The starting design was a nanobody modelled against acylphosphatase, with its CDR3 loop lying along a target strand and its other two CDRs lending support nearby. The structures and binding effects described here came from computation, so they are plausible estimates and not laboratory measurements.

Target sequence: MSADLLSVDFEVFGKVQGVFFRKYTQSEAKKLGLVGWVRNTAAGTVQGRVQGPGDQVRQMQEWLKTTGSPQSRIVQAQFTNEQKVQALDFTDFQVVRT

Starting nanobody: DVQLVESGGGLVQPGGSLRLSCAASGRTSSTEDYGWFRQAPGKEREFIGAILLGDDRAYYALSEKGRFTISRDNSKNTLYLQMNSLRPEDTAVYYCAAIRRVSISDLSSYDYWGQGTLVTVSS

Here is the predicted structure of the unmutated complex.
Amino acid sequence: MSADLLSVDFEVFGKVQGVFFRKYTQSEAKKLGLVGWVRNTAAGTVQGRVQGPGDQVRQMQEWLKTTGSPQSRIVQAQFTNEQKVQALDFTDFQVVRT
Amino acid sequence: DVQLVESGGGLVQPGGSLRLSCAASGRTSSTEDYGWFRQAPGKEREFIGAILLGDDRAYYALSEKGRFTISRDNSKNTLYLQMNSLRPEDTAVYYCAAIRRVSISDLSSYDYWGQGTLVTVSS
Repeated sequence: MSADLLSVDFEVFGKVQGVFFRKYTQSEAKKLGLVGWVRNTAAGTVQGRVQGPGDQVRQMQEWLKTTGSPQSRIVQAQFTNEQKVQALDFTDFQVVRT
Repeated sequence: DVQLVESGGGLVQPGGSLRLSCAASGRTSSTEDYGWFRQAPGKEREFIGAILLGDDRAYYALSEKGRFTISRDNSKNTLYLQMNSLRPEDTAVYYCAAIRRVSISDLSSYDYWGQGTLVTVSS
């Protein structure tokens, strides 16, 4: 009866750097009990991976599409590599700075 | 309380260029972000791009191929859509709109719309 664990890669386009997007992403993921990571890209986007129970992953995807950080403006959130996993690959949700 | 008026539409030949203007007025017009949309006959209104208050750059639909450029003249409270290399498929009514929500490509994020200006690309 355990809920399926999902893994999803994401990339968010728009005004998403320099607006605390990664910090808010980490906070929201932790609130939902999700693990993974988030970073800025050289292309001006924010990308990462989120894993956890499927319902919570779907909520995180909605947040990445419609909410973000208060100063962000989102053109699109893209999701790839959506798959069921047997175990989580991370123990927390980290902002990757390097 | 934003009023938006598009202008600059008309008939243009394929390969031509056209600059649309959107004059914004009203109490909050200087504090809004603005987007450009278009609606071709028989199609849904689609996002072209947006320009944000305090930001010198525009943000475009991922499908945009670099033929259109959005700019803003803050001294006139006017935004522009420069369209180059026009094709018959660009025939549409073009709208500007004002937004205060985060998701700038979503039609539901825009509370104020202009009446639109028709662009026809034909020989």

Residues are numbered sequentially along each chain, without an antibody numbering scheme. In CDR3, V102 and I104 formed backbone hydrogen bonds with target I74. Binder I104 also rested against target R73 and V75, and binder S105 bonded to the backbone of V75. In CDR1, D33 made a salt bridge with target R73. From CDR2, L52 touched target K15 and R73, while Y59 covered target G14 and K15. Framework residue L62 lay against target F13, Q76 and Q78.

Round 1 tried D55L in CDR2, and the variant was expected to be a much weaker binder than the start. Binder D55 had only grazed target K15, yet with leucine there the nanobody could not be placed reliably. Losing a negative charge near the lysine may have mattered, but so slight a contact did not explain so large an effect.

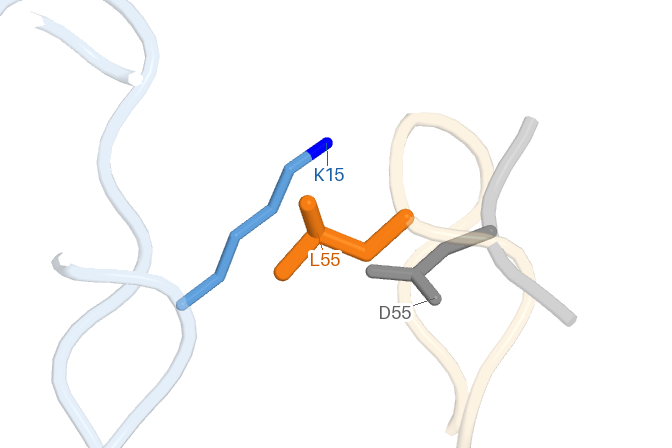
D55L is overlaid on the earlier pose near target K15, with the old side chain gray, the new one orange and the target blue. Only one of the repeated predictions is pictured each time, with dashes for its possible hydrogen bonds; the text goes by what most predictions agree on, which may be fewer bonds.

Round 2 combined R57H/S103P/S105N, again giving a far weaker predicted binder. Binder R57 had no stable partner, S103 brushed target K65, T66 and I74, and S105 bonded to target V75. No dependable complex emerged after the replacements. Proline restricts the backbone and removes its amide hydrogen, which could have disturbed the neighbouring bonds to target I74, although its effect was not isolated.

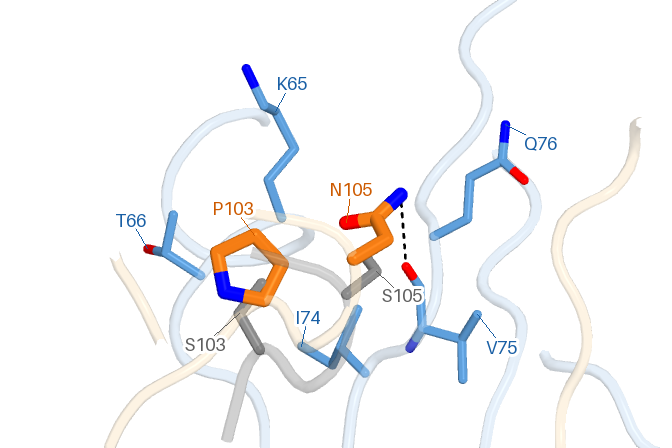
S103P and S105N are shown with target K65, T66, I74, V75 and Q76.

With D33S/R57L/S105I in round 3, the nanobody was expected to bind much more weakly. Serine at binder position 33 removed the charge that had paired with target R73, and isoleucine at 105 removed a hydroxyl beside target V75. Either loss might account for the lack of a settled binding mode. The starting sequence remained the working design.

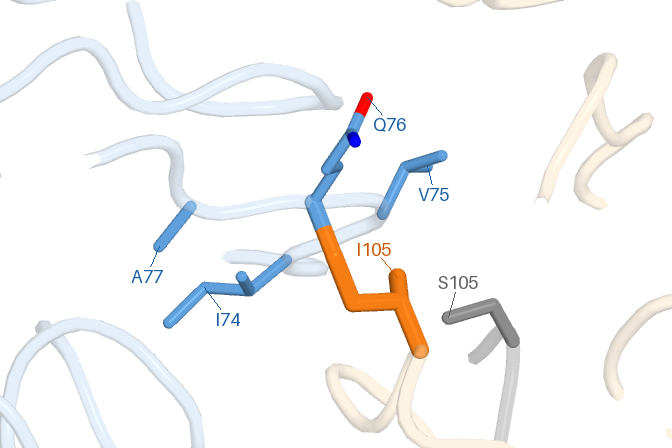
S105I appears beside target I74, V75, Q76 and A77.

Round 4 introduced L53V/R101F/V102G, and predicted binding fell sharply. Binder L53 had made no consistent contact, R101 had only skimmed target R73, and V102 had both touched and hydrogen-bonded to target I74. Since the variant's position on the target was uncertain, the contacts could not show which replacement was responsible.

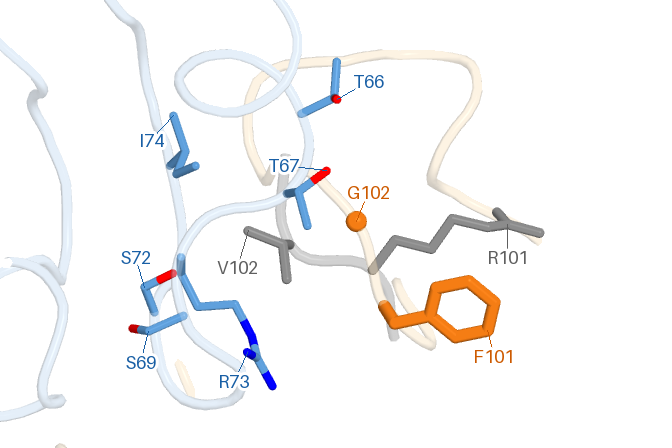
V102G and R101F are overlaid on the earlier pose near target T66, T67, S69 and S72 to I74.

The single replacement S105T, in round 5, was also expected to make a far weaker binder. Binder S105 had sat against target V75 and bonded to its backbone, whereas the variant had no well-defined fit. Threonine keeps the hydroxyl but adds a methyl group, so the result suggested little room for branching here. That reading also fitted the earlier variants carrying the larger asparagine and isoleucine.

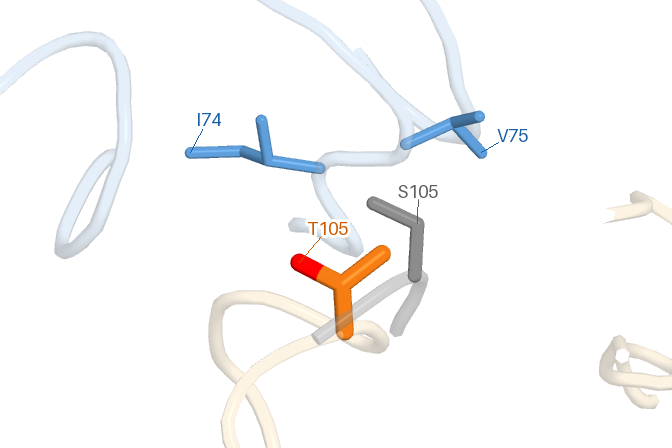
S105T is shown next to target I74 and V75.

Round 6 tested V102G alone, which was expected to give a stronger binder. Binder G102 gave up valine's side-chain contact with target I74, but kept the backbone bond and added another to target S72. Glycine's small size and flexibility probably let the loop follow the strand more closely.

The nanobody shifted as well. Its T31 backbone bonded to target R73, and its D33 gained a salt bridge with target K15. Binder Y59 moved from target G14 and K15 to V75, and binder L52 left K15. This variant became the working design. Because V102G had also been present in round 4, the loss there probably involved L53V, R101F or their interplay with the glycine.

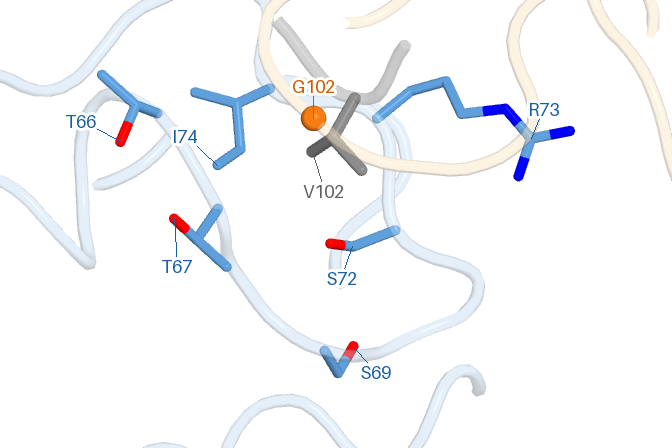
V102G is shown among target T66, T67, S69, S72, R73 and I74.

In round 7, R101G/G102T/S103L produced a stronger predicted binder than the working design. Binder R101 had by then been lying on target S69 and P70 and bonding to the backbone of G68 and S69. Glycine lost those contacts and used its own backbone to bond to target R73. Binder T102 kept the bond to target I74, rested on S72 and reached the backbone of T66 and T67, plausibly through a hydroxyl that valine had lacked. Binder L103 settled against target T66 and I74, where serine had offered little nonpolar surface.

In the adjusted pose, binder L52 and D55 touched target K15, and binder Y59 returned from target V75 to G14. The bond from binder T31 and the second salt bridge of D33 were lost. All three replacements were carried forward, though none could be credited individually.

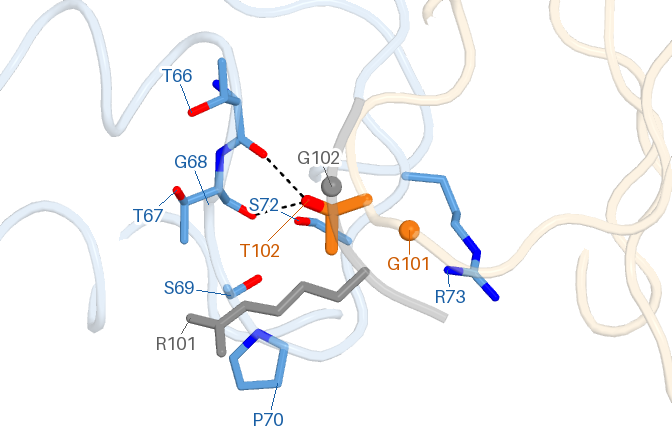
G102T and R101G are drawn with target T66 to P70, S72 and R73.

Round 8 made the replacement Y59V, and a weaker binder was expected. Binder Y59 had covered target G14 and K15, whereas valine touched G14 and V75. Binder D55 also lost its contact with target K15. The short, branched side chain presumably covered this surface less well than an aromatic ring, and the working design kept tyrosine.

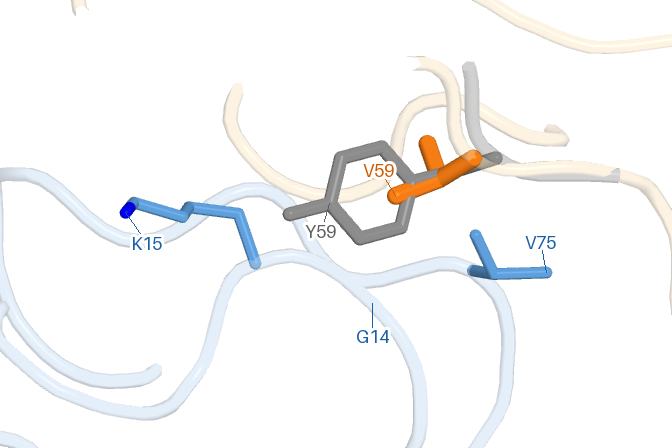
Y59V appears with target G14, K15 and V75.

Round 9 applied D55L/G101R/T102G, yielding a design expected to be a stronger binder. Binder L55 lay against target G14, where aspartate had touched K15. The restored R101 again stretched over target S69 and P70 and bonded to the backbone of G68 and S69, a role suited to arginine's length and hydrogen-bond donors. Binder G102 gave up threonine's bonds to target T66 and T67 and paired with both S72 and I74. As the pose shifted, the backbones of binder T31 and R100 engaged target R73, binder Y59 moved from target G14 and K15 to V75, and binder L52 left K15.

This became the working design. It differed from the round 6 design only by D55L/S103L, so that pair was favourable in this setting. D55L alone had been strongly unfavourable in round 1, which suggested that its effect depended on the CDR3 sequence and the resulting pose.

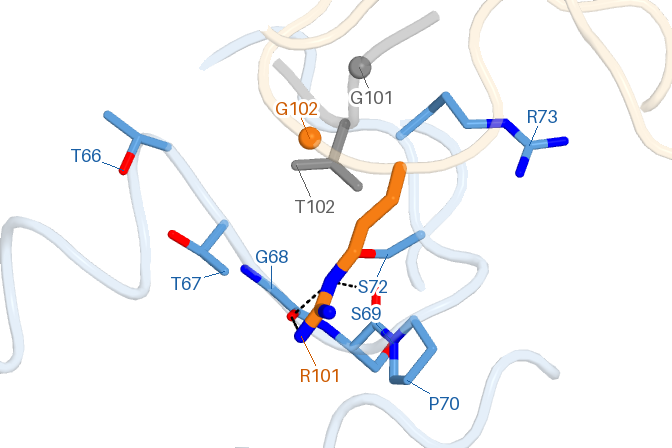
T102G and G101R are shown beside target T66 to P70, S72 and R73.

After I104R in round 10, the nanobody was expected to be a much weaker binder. Arginine preserved isoleucine's contacts with target R73, I74 and V75, including the backbone bond to I74, but brought a positive charge close to R73. The pose changed, and target R73 lost its contacts with binder T31, L52 and R100. New contacts from binder F47 to target V75, and from binder L52 to target K15 and V75, did not compensate. Repulsion between the arginines was the likely cause, and I104 was retained.

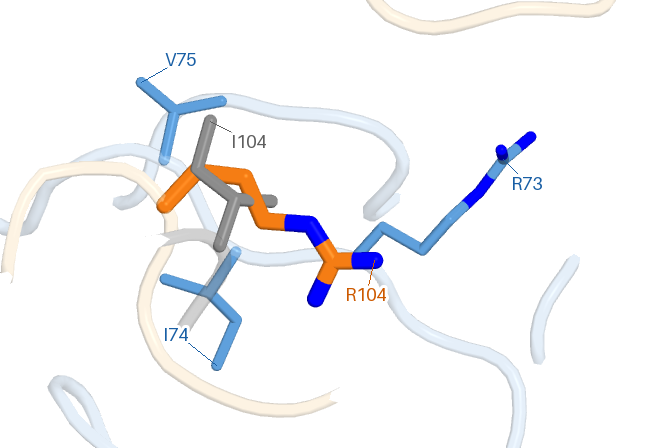
I104R is drawn against target R73, I74 and V75.

Round 11 brought L55Y/R101H/G102K and a large drop in predicted binding. Binder L55 had touched target G14, R101 had held the target loop from G68 to P70, and G102 had paired with the target strand. The variant could not be positioned with confidence. Histidine may have been too short to replace arginine, and lysine added bulk and positive charge near target R73, but these effects could not be separated from that of the tyrosine.

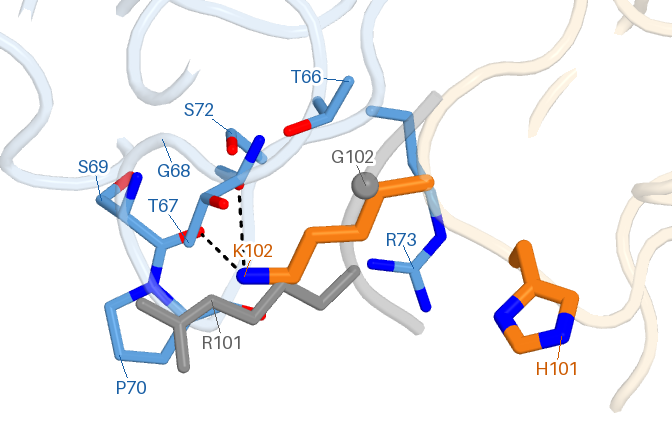
G102K and R101H appear with target T66 to P70, S72 and R73.

The round 12 variant, D33P/R100G/R101L, was expected to be far weaker as a binder. Proline removed the acidic group that had bridged target K15 and R73, and leucine could not reproduce arginine's hydrogen bonds to target G68 and S69. Binder R100 had bonded to target R73 through its backbone, which glycine could in principle still do, though perhaps in a looser loop. No trustworthy arrangement was obtained to distinguish these possibilities.

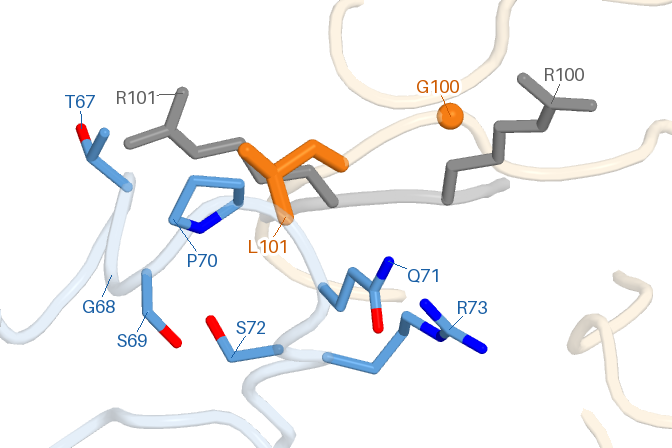
R101L and R100G are overlaid on the earlier pose beside target T67 to R73.

Round 13 tested I99L/G102M/I104L, for which much weaker binding was predicted. Binder I99 and I104 had both pressed against target R73, with I104 extending over I74 and V75. Leucine preserves their hydrophobic character but branches at a different point, while methionine put a long side chain where binder G102 had met the strand. Any of these changes in shape might have left the complex as poorly defined as it was.

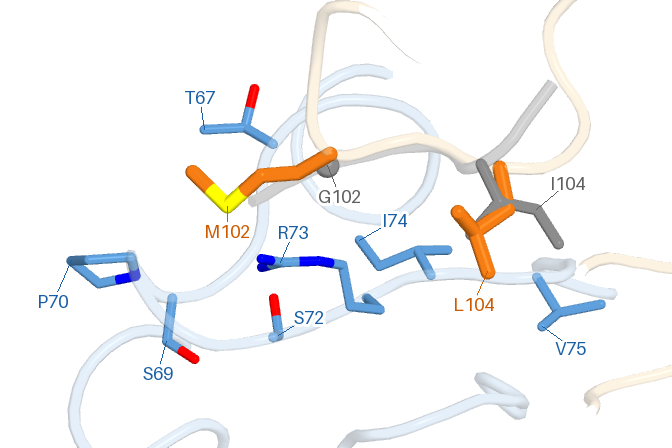
G102M and I104L are shown near target T67, S69, P70 and S72 to V75.

G102L on its own, in round 14, was expected to give a much weaker binder. The glycine had paired with target S72 and I74, and with leucine no convincing fit was found. Crowding was a reasonable inference. Valine and threonine had been accommodated at binder position 102 in other backgrounds, but every variant with the longer lysine, methionine or leucine had fared badly.

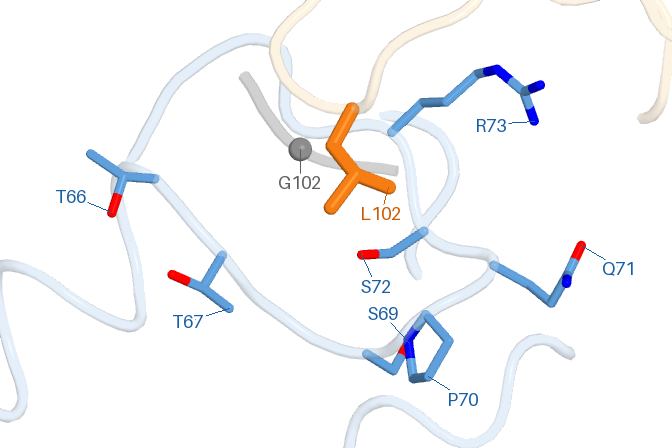
G102L is drawn among target T66, T67 and S69 to R73.

Round 15 combined L52W/R101V/G102L, and the prediction was again for a far weaker binder with no clear placement. Tryptophan added bulk where binder L52 had fitted against target G14 and R73, and valine lacked the reach and polarity that binder R101 had used at target G68 and S69. Since G102L alone had caused a large loss, this round said little about its companions beyond their failure to rescue it.

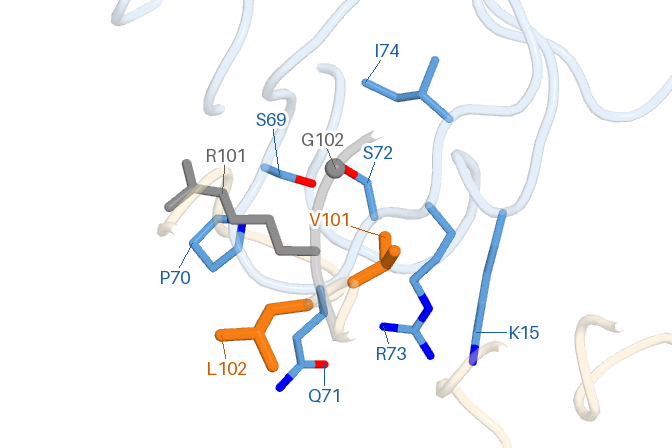
R101V and G102L are overlaid on the earlier pose with target K15 and S69 to I74.

In round 16, Y59S/I99V/R101G was expected to weaken binding greatly. Each replacement shortened a contacting side chain: binder Y59 had lain on target V75, I99 on target R73, and R101 on target S69 and P70. The variant's binding mode was left unresolved. R101G had been part of a favourable set in round 7, but there it came with T102, whose additional bonds may have compensated, and positions 59 and 99 were intact.

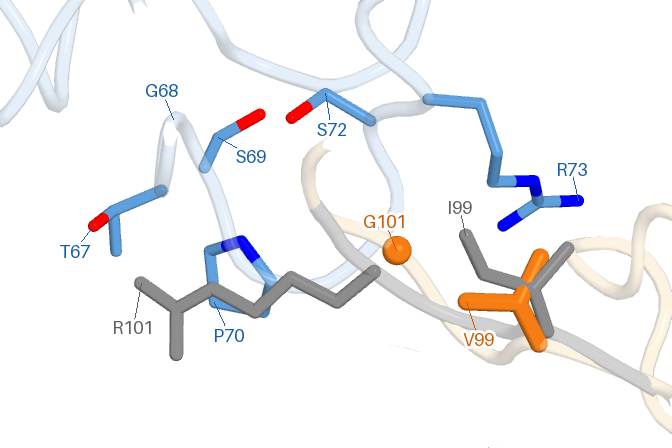
R101G and I99V are overlaid on the earlier pose near target T67 to P70, S72 and R73.

The best design overall was the working design from round 9, which differed from the start by D55L/V102G/S103L. Its interface was modelled with confidence, and it was expected to be a much stronger binder than the starting nanobody.

Final nanobody: DVQLVESGGGLVQPGGSLRLSCAASGRTSSTEDYGWFRQAPGKEREFIGAILLGLDRAYYALSEKGRFTISRDNSKNTLYLQMNSLRPEDTAVYYCAAIRRGLISDLSSYDYWGQGTLVTVSS

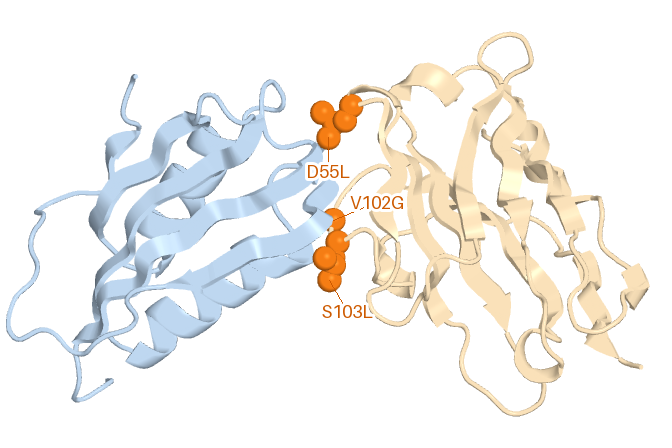
The whole final complex is shown with the target pale blue, the binder pale orange and the side chains that differ from the start as orange spheres.

Against this target, the predictions favoured a CDR3 whose backbone paired with target S72 and I74. Glycine at binder position 102 suited that pairing, and it was the only replacement to help when tested alone. Around it, the best design used arginine at 101 to reach the target loop from G68 to P70, leucine at 103 to cover target T66 and I74 and bond to the T66 backbone, and isoleucine at 104 to lie across target R73 to V75.

Target R73 was the centre of the site. It was met by an acidic side chain at binder position 33, which also paired with target K15, by the backbones of binder T31 and R100, and by nonpolar side chains at binder positions 52, 99 and 104. In CDR2, the predictions preferred tyrosine to valine at 59, and accepted leucine at 55, against target G14, only alongside the altered CDR3. They argued against long side chains at 102, positive charge at 104 and, at least in the starting pose, enlarging the serine at 105. Removing the acid at 33 also appeared unfavourable, although it was tested only together with other replacements.